Engineer: What surface does this nanobody cover on its target, the Immunity protein 40 domain-containing protein from Bacillota?

The target is: MQDYIVLLGRAGLEYHDKKGIKYFVDSELCMGDEYDEYDYAIYVDSIKRMDSDRNLNNNEKIKIAEKVLFLCKKDGMKPQLFYDK

The starting binder is: QVQLVESGGALVQPGGSLRLSCAASGFIFNINVYRWYRQAPGKEREWVAGIFIDLNATSYEDSVEGRFTISRDDARNTVYLQMNSLKPEDTAVYYCAAEDRIGGSTYKEYWGQGTQVTVSS

Predicted starting complex, target first:
């Protein structure tokens, strides 16, 4: 019913949508002075469906990235999305 | 500092249309993303739509896709949300947010104060 994230240690997370579909999202904790504006990096182009070999298109990746961004903020993180460039 | 001001919220009947505006002003470096969020009474804030200038792309939450259209006017630093076929469930305060890219891969995020949309007979 409700979507959520599961952090996989210091790097990577799973996004679980409202239908129970799981997506892998490459991401990482960011430490050091250069990361004053954010503490968690989310790599949008990395997003893939865990039960499929099929690549997601950009619109699908963006939709998932926006939900992950919001859920990370709700958990008290300072996430930032990184696009392929 | 960037300031965002939303406008255009109103009371409308189901099936009606509204256009929301989000005007950015102040010391803008490089805004490359605008987002609309909404928050209904007693609910969590939710993402509605985004426009991603560097990607030349728009994206929408499933419940509004086909009914809402995000667009921008670069000359005025203004983003719009055209909302058609409005439903009572669209009743919410609508917020605009923007990313101002301040250098390299980092940005600052700014939020507006919100504009109320009420869909009721």
């Amino acid at each position: 019913m409700q979507d959520y994230i599961v952090l996989l240690g210091r790097a990577g997370l799973e996004y679980h949508d409202k239908k129970g579909i799981k997506y892998f999202v490459d991401s990482e904790l960011c430490m050091g002075d250069e990361y004053d504006e954010y503490d968690y990096a989310i790599y949008v182009d990395s997003i893939k469906r865990m039960d499929s070999d099929r690549n997601l298109n950009n619109n699908e990746k963006i939709k998932i990235a926006e939900k992950v961004l919001f859920l990370c903020k709700k958990d008290g993180m300072k996430p930032q999305l990184f696009y392929d460039k | 500092q960037v300031q965002l001001v939303e406008s255009g919220g109103a009371l409308v009947q189901p099936g009606g249309s509204l256009r929301l505006s989000c005007a950015a002003s102040g010391f803008i470096f490089n805004i490359n993303v605008y987002r609309w969020y909404r928050q209904a009474p007693g609910k969590e804030r939710e993402w509605v739509a985004g426009i991603f200038i560097d990607l030349n792309a728009t994206s929408y939450e499933d419940s509004v896709e086909g009914r809402f259209t995000i667009s921008r006017d670069d000359a005025r630093n203004t983003v719009y949300l055209q909302m058609n076929s409005l439903k009572p469930e669209d009743t919410a305060v609508y917020y605009c947010a923007a990313e101002d890219r301040i250098g390299g891969s980092t940005y600052k995020e700014y939020w507006g104060q919100g504009t109320q949309v009420t869909v009721s007979s």

Analyst: It covers a helix face that mixes charged and hydrophobic side chains, plus a neighboring strand and loop. All structures and binding outcomes here are computed, and none has been measured experimentally.

Engineer: Each step builds on the best design so far, the baseline. What comes of the binder substitutions S59R, Y107N and K108R?

Analyst: They are predicted to impair binding severely. In the baseline, binder Ser59 rests against target Ile62 and binder Tyr107 against target Gln80, while binder Lys108 grazes target Glu37. The variant has no reliable placement, so crowding at 59 or losing the ring at 107 are only possible causes.

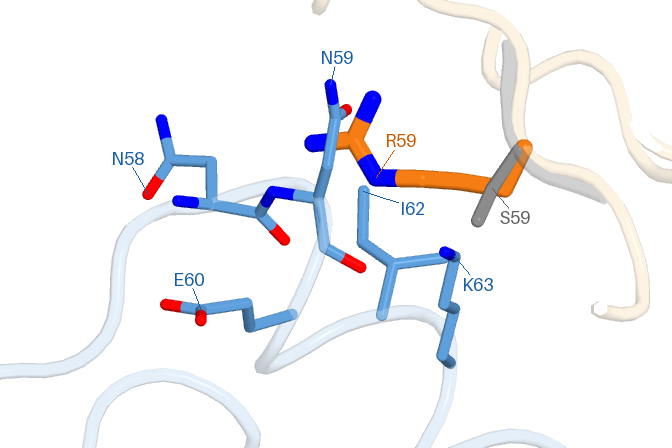
S59R, overlaid on the earlier pose near target Ile62 and Lys63, with the old side chain gray, the new one orange and target residues blue. Dashes in these pictures mark polar contacts in a single prediction; the text counts only contacts that most of the models share.

Engineer: What about A57I, R101K and Y107F?

Analyst: The modelled interaction gets stronger, and all three carry forward. Binder Ala57 only brushes target Ile62, whereas the larger isoleucine lies against it and target Asn58, plausibly filling space. Binder Phe107 stays against target Gln80 and adds a backbone hydrogen bond to it. Position 101 gives up a faint contact with target Tyr83.

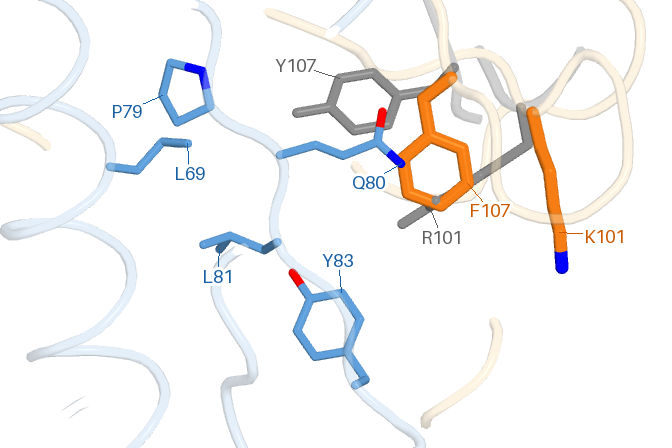
Y107F and R101K, with target Gln80 and Tyr83.

Engineer: How do V33K, S105N and F107I fare?

Analyst: They underperform badly in silico. Binder Val33 has no stable contact to lose, but binder Ser105 and Phe107 hold the target strand at Gln80 and Phe82. Disturbing that pair may matter, though the variant's position is too uncertain to tell.

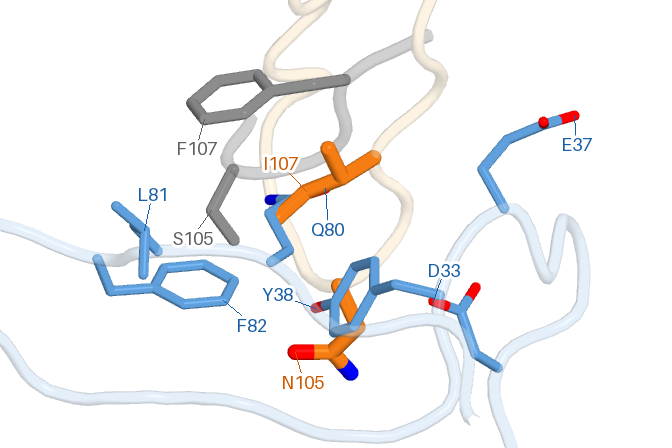
F107I and S105N, overlaid on the earlier pose beside target Gln80 and Phe82.

Engineer: And I57L, S59N and F107H?

Analyst: The calculation strongly disfavors them and finds no convincing pose. Binder Ile57 and Ser59 both meet target Ile62, so reshaping them could spoil that fit. Histidine also brings a smaller, more polar ring to the position facing target Gln80.

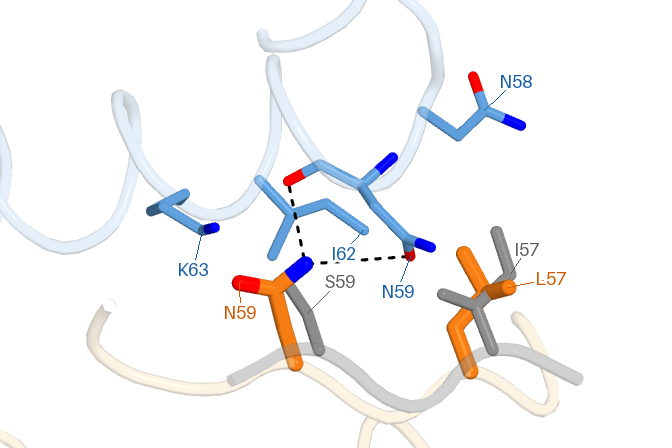
S59N and I57L, with target Asn58 and Ile62.

Engineer: What does F52H do alone?

Analyst: It is predicted to improve binding and joins the baseline. Like the phenylalanine, binder His52 sits against target Ile62 and Tyr83, but it also contacts target Glu66 and hydrogen-bonds to Glu66 and Tyr83. A ring with polar nitrogens seems to suit this partly polar patch.

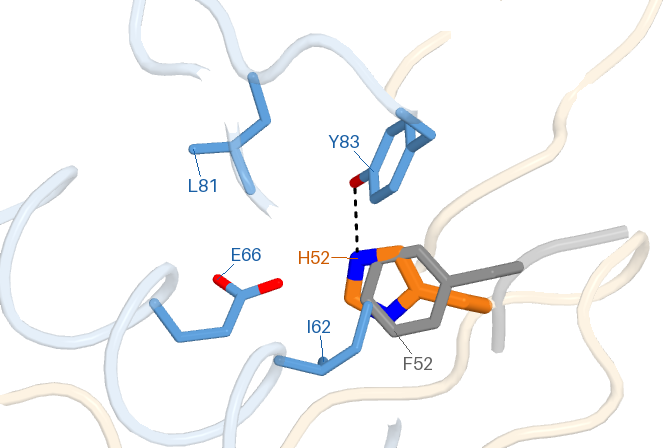
F52H among target Ile62, Glu66 and Tyr83.

Engineer: Suppose the step is R35F, H52S and S105Q?

Analyst: The modelled interaction gets much weaker, with no dependable pose. Phenylalanine cannot replace binder Arg35's salt bridge to target Glu66, and serine may be too short to reach that glutamate as binder His52 does. The substitution at 105, beside target Phe82, could also contribute.

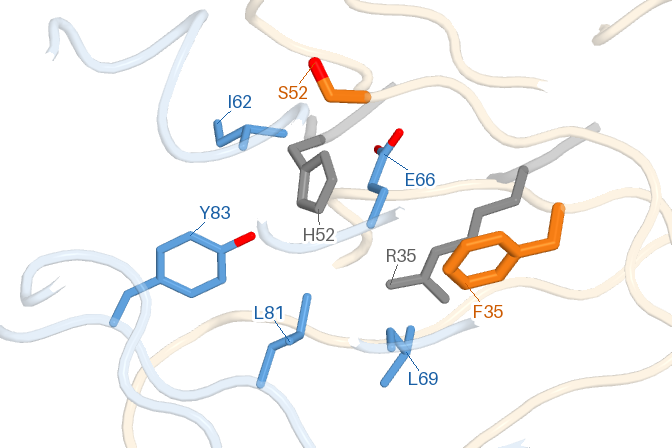
H52S and R35F, with target Ile62, Glu66 and Leu69.

Engineer: What happens with G104R and S105R in CDR3?

Analyst: The pair outperforms the baseline in silico and is kept. Binder Arg105 retains serine's contact with target Phe82, while its backbone hydrogen bond moves from target Gln80 to Tyr38. Position 104 has no lasting contact before or after. Elsewhere, binder Arg35 gains target Leu69, binder Leu55 gains target Ile62, and binder Trp47 trades target Lys63 for Phe70, though binder Thr106 loses target Glu37. The benefit may come from this wider resettling.

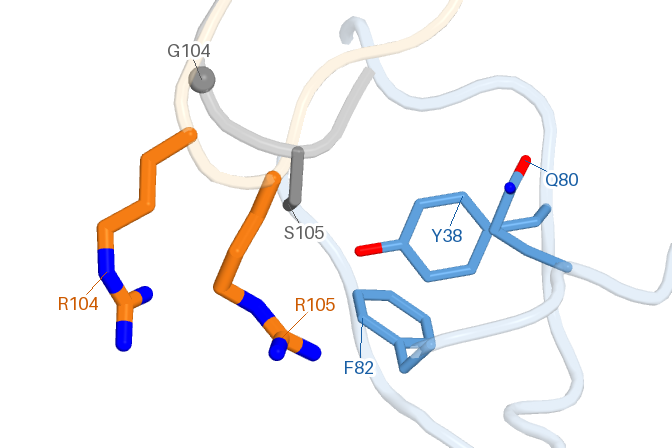
S105R and G104R, with target Tyr38, Gln80 and Phe82.

Engineer: How about S59G, E99L and T106I?

Analyst: They are predicted to be very harmful. Binder Ser59 and Thr106 only skim the target, but binder Glu99 hydrogen-bonds to target Gln80, which a leucine side chain cannot do. That loss is only a suspect, since the variant cannot be placed reliably.

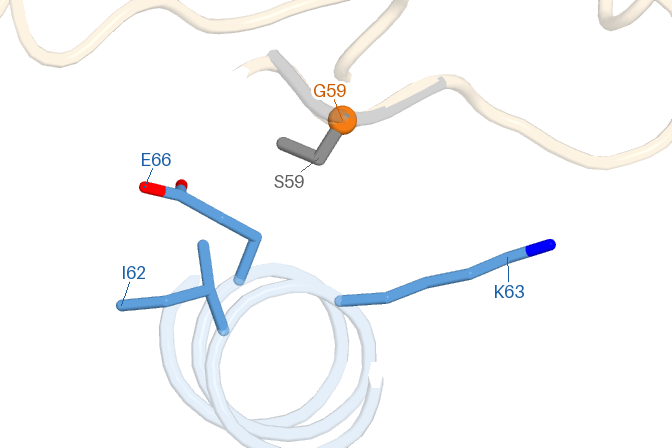
S59G, overlaid on the earlier pose near target Ile62, Lys63 and Glu66.

Engineer: And L55I, T106R and K108R?

Analyst: The calculation favors them, making this the new baseline. Binder Ile55 covers target Ile62 and Tyr83 as leucine does, and position 106 swaps a glancing contact with target Asp36 for one with Tyr35. Binder Arg108 leans on target Glu37 without lysine's salt bridge, and binder His52 loses its packing against target Tyr83. These contacts do not explain the gain.

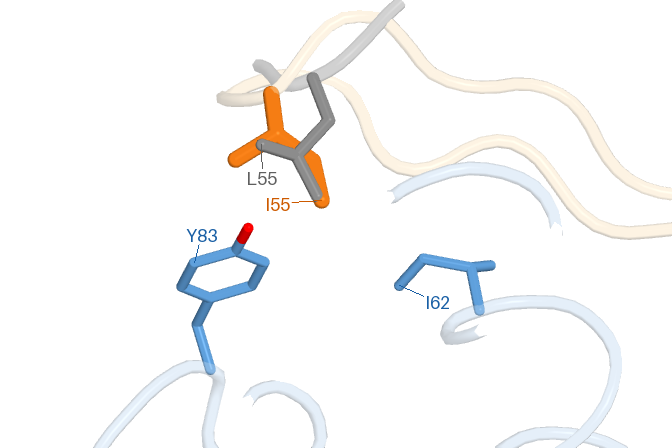
L55I beside target Ile62 and Tyr83.

Engineer: What follows from F107K and R108N?

Analyst: Predicted binding gets far weaker, and no clear pose emerges. Binder Phe107 now nestles among target Tyr38, Gln80 and Phe82, a largely aromatic setting that probably suits a charged lysine poorly. Asparagine at 108 may also fall short of target Glu37.

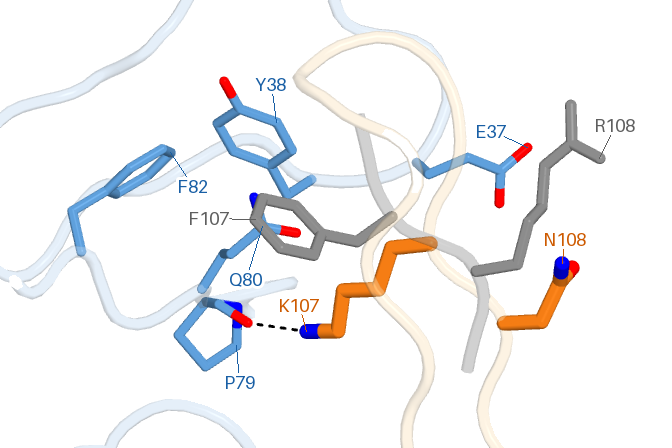
F107K and R108N, with target Glu37, Tyr38 and Phe82.

Engineer: Where do R35N, R105V and F107I lead?

Analyst: They underperform by a wide margin in silico. All three shorten binder side chains that engage the target: Arg35 at target Glu66 and Leu69, and Arg105 and Phe107 around target Phe82. Without a trustworthy pose, their new contacts are unknown.

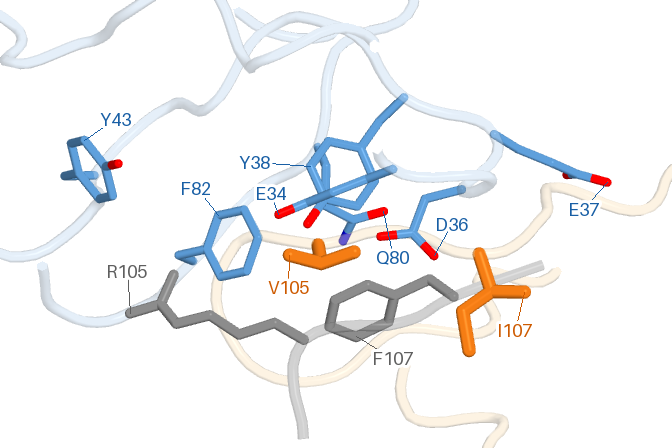
R105V and F107I, overlaid on the earlier pose near target Tyr38, Gln80 and Phe82.

Engineer: What if H52F, I57A and F107Y restore those starting residues?

Analyst: That is predicted to impair binding greatly. Binder Phe52 touches target Ile62, Glu66 and Tyr83 but lacks histidine's hydrogen bond to Glu66. Binder Ala57 scarcely reaches target Asn58, Asn59 and Ile62, which isoleucine covers, and binder Tyr107 loses target Tyr38. Packing against target Lys67, Leu69 and Phe70 also thins, and new contacts from binder Ser59 apparently cannot compensate.

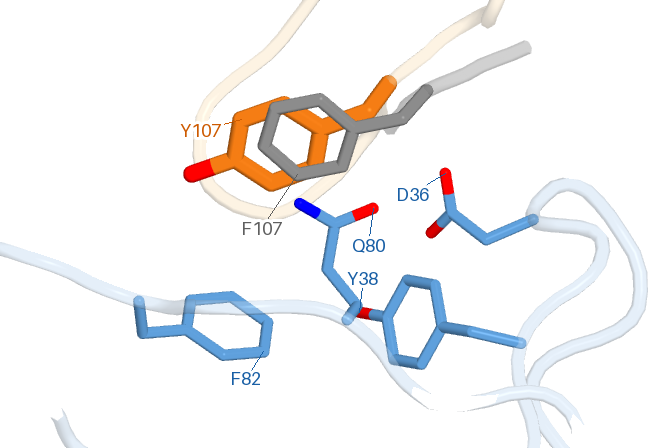
F107Y, with target Tyr38, Gln80 and Phe82.

Engineer: How do R35Q, F107T and R108K compare?

Analyst: They are heavily disfavored by the calculation, leaving the pose unresolved. Glutamine lacks the charge that pairs binder Arg35 with target Glu66, and threonine lacks binder Phe107's ring. Lysine at 108 is a less likely culprit, since earlier baselines carry it.

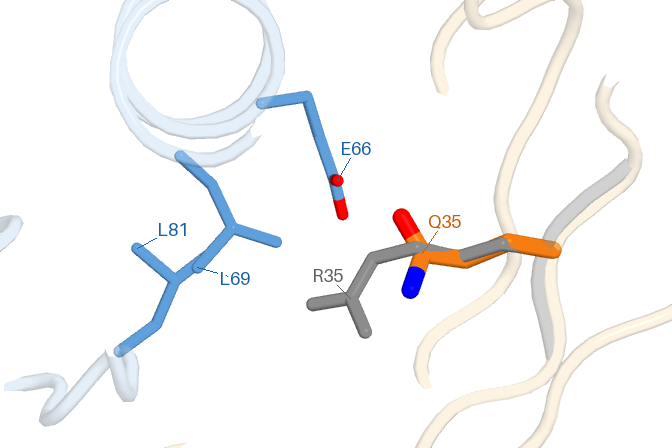
R35Q, overlaid on the earlier pose beside target Glu66 and Leu69.

Engineer: And V33I, F107T and R108Y?

Analyst: The modelled interaction weakens sharply, with no settled placement. Binder Val33 hardly meets target Glu66, so I suspect the loss of binder Phe107's aromatic packing, or of binder Arg108 beside the acidic target Glu37. This step cannot separate them.

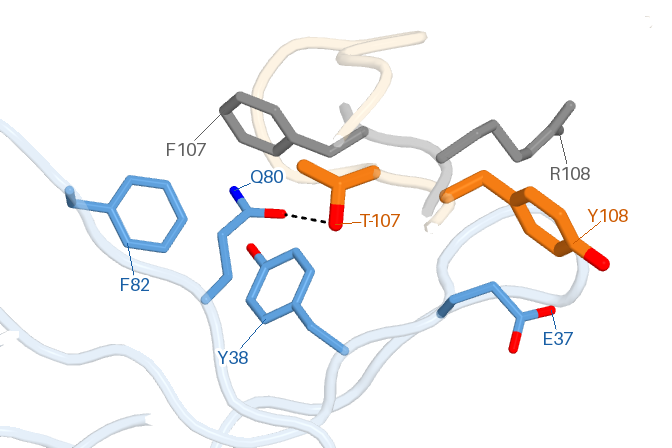
F107T and R108Y, with target Glu37, Tyr38 and Phe82.

Engineer: What do E99T, R105L and R106W give?

Analyst: They are predicted to be highly harmful. Binder Thr99 loses the hydrogen bond to target Gln80, and binder Leu105 leaves target Tyr38 and Phe82 for Tyr35. Binder Trp106 gains packing and a hydrogen bond to the backbone of target Glu34, while binder Arg35 slips off target Leu69. The new loop contacts seem a poor exchange.

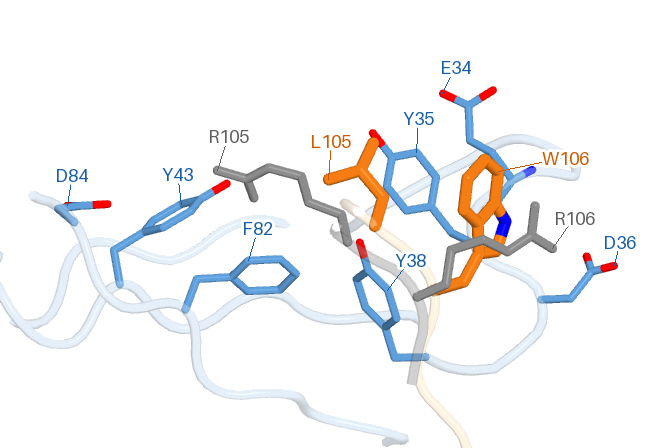
R105L and R106W, with target Glu34, Tyr35, Tyr38 and Phe82.

Engineer: What about H52F, R105Y and R108Y?

Analyst: This variant greatly underperforms in silico and has no credible pose. Phenylalanine cannot make binder His52's hydrogen bond to target Glu66, and the tyrosines replace flexible, positive side chains beside target Phe82 and Glu37. Any of these could matter.

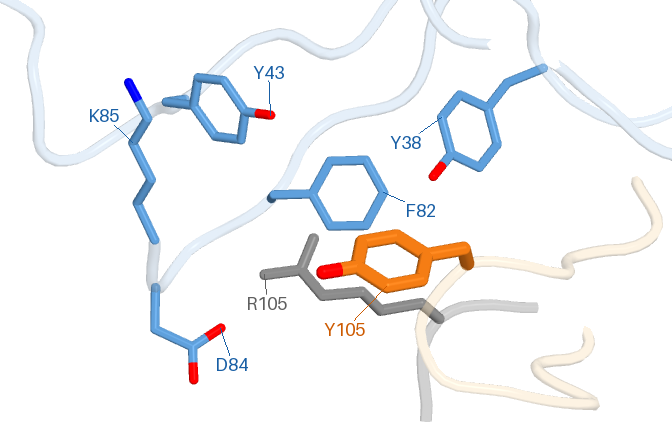
R105Y, with target Tyr38, Tyr43 and Phe82.

Engineer: Which design comes out best?

Analyst: The one carrying F52H, L55I, A57I, R101K, G104R, S105R, T106R, Y107F and K108R, whose modelled interaction is far stronger than the starting binder's.

Its sequence is: QVQLVESGGALVQPGGSLRLSCAASGFIFNINVYRWYRQAPGKEREWVAGIHIDINITSYEDSVEGRFTISRDDARNTVYLQMNSLKPEDTAVYYCAAEDKIGRRRFREYWGQGTQVTVSS

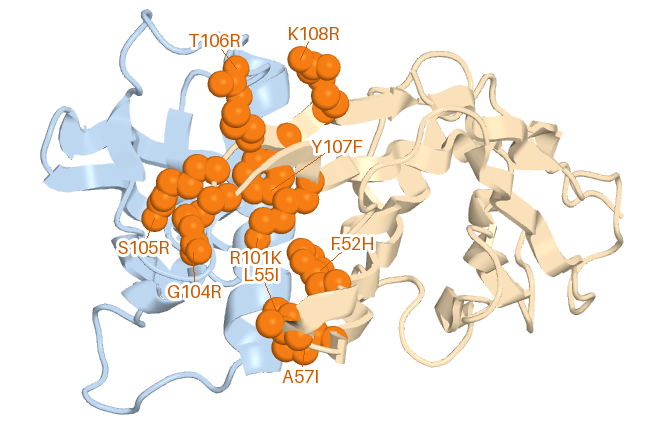
The final complex, with the target pale blue, the binder pale orange and side chains that differ from the start as orange spheres.

Engineer: So what does this target want from a binder?

Analyst: Along the helix, the predictions favor polar partners for target Glu66: a positive Arg35 and a hydrogen-bonding His52, the only substitution whose benefit is isolated. Hydrophobic binder Ile55 and Ile57 cover target Ile62. At the strand and nearby loop, they favor binder Phe107 and Arg105 against target Tyr38 and Phe82, with binder Glu99 bonded to target Gln80.

Binder Tyr37, Arg45 and Trp47 surround target Phe70, and binder Glu44, Glu61, Asp62, Glu65 and Glu109 pair with target lysines, though no step varies these.

The predictions disfavor combinations that remove the charge at binder position 35 or 99, the histidine at 52 or the isoleucine at 57, or that put a small, aliphatic or strongly polar residue at 107. Those warnings come from grouped substitutions, so each position's share remains an inference.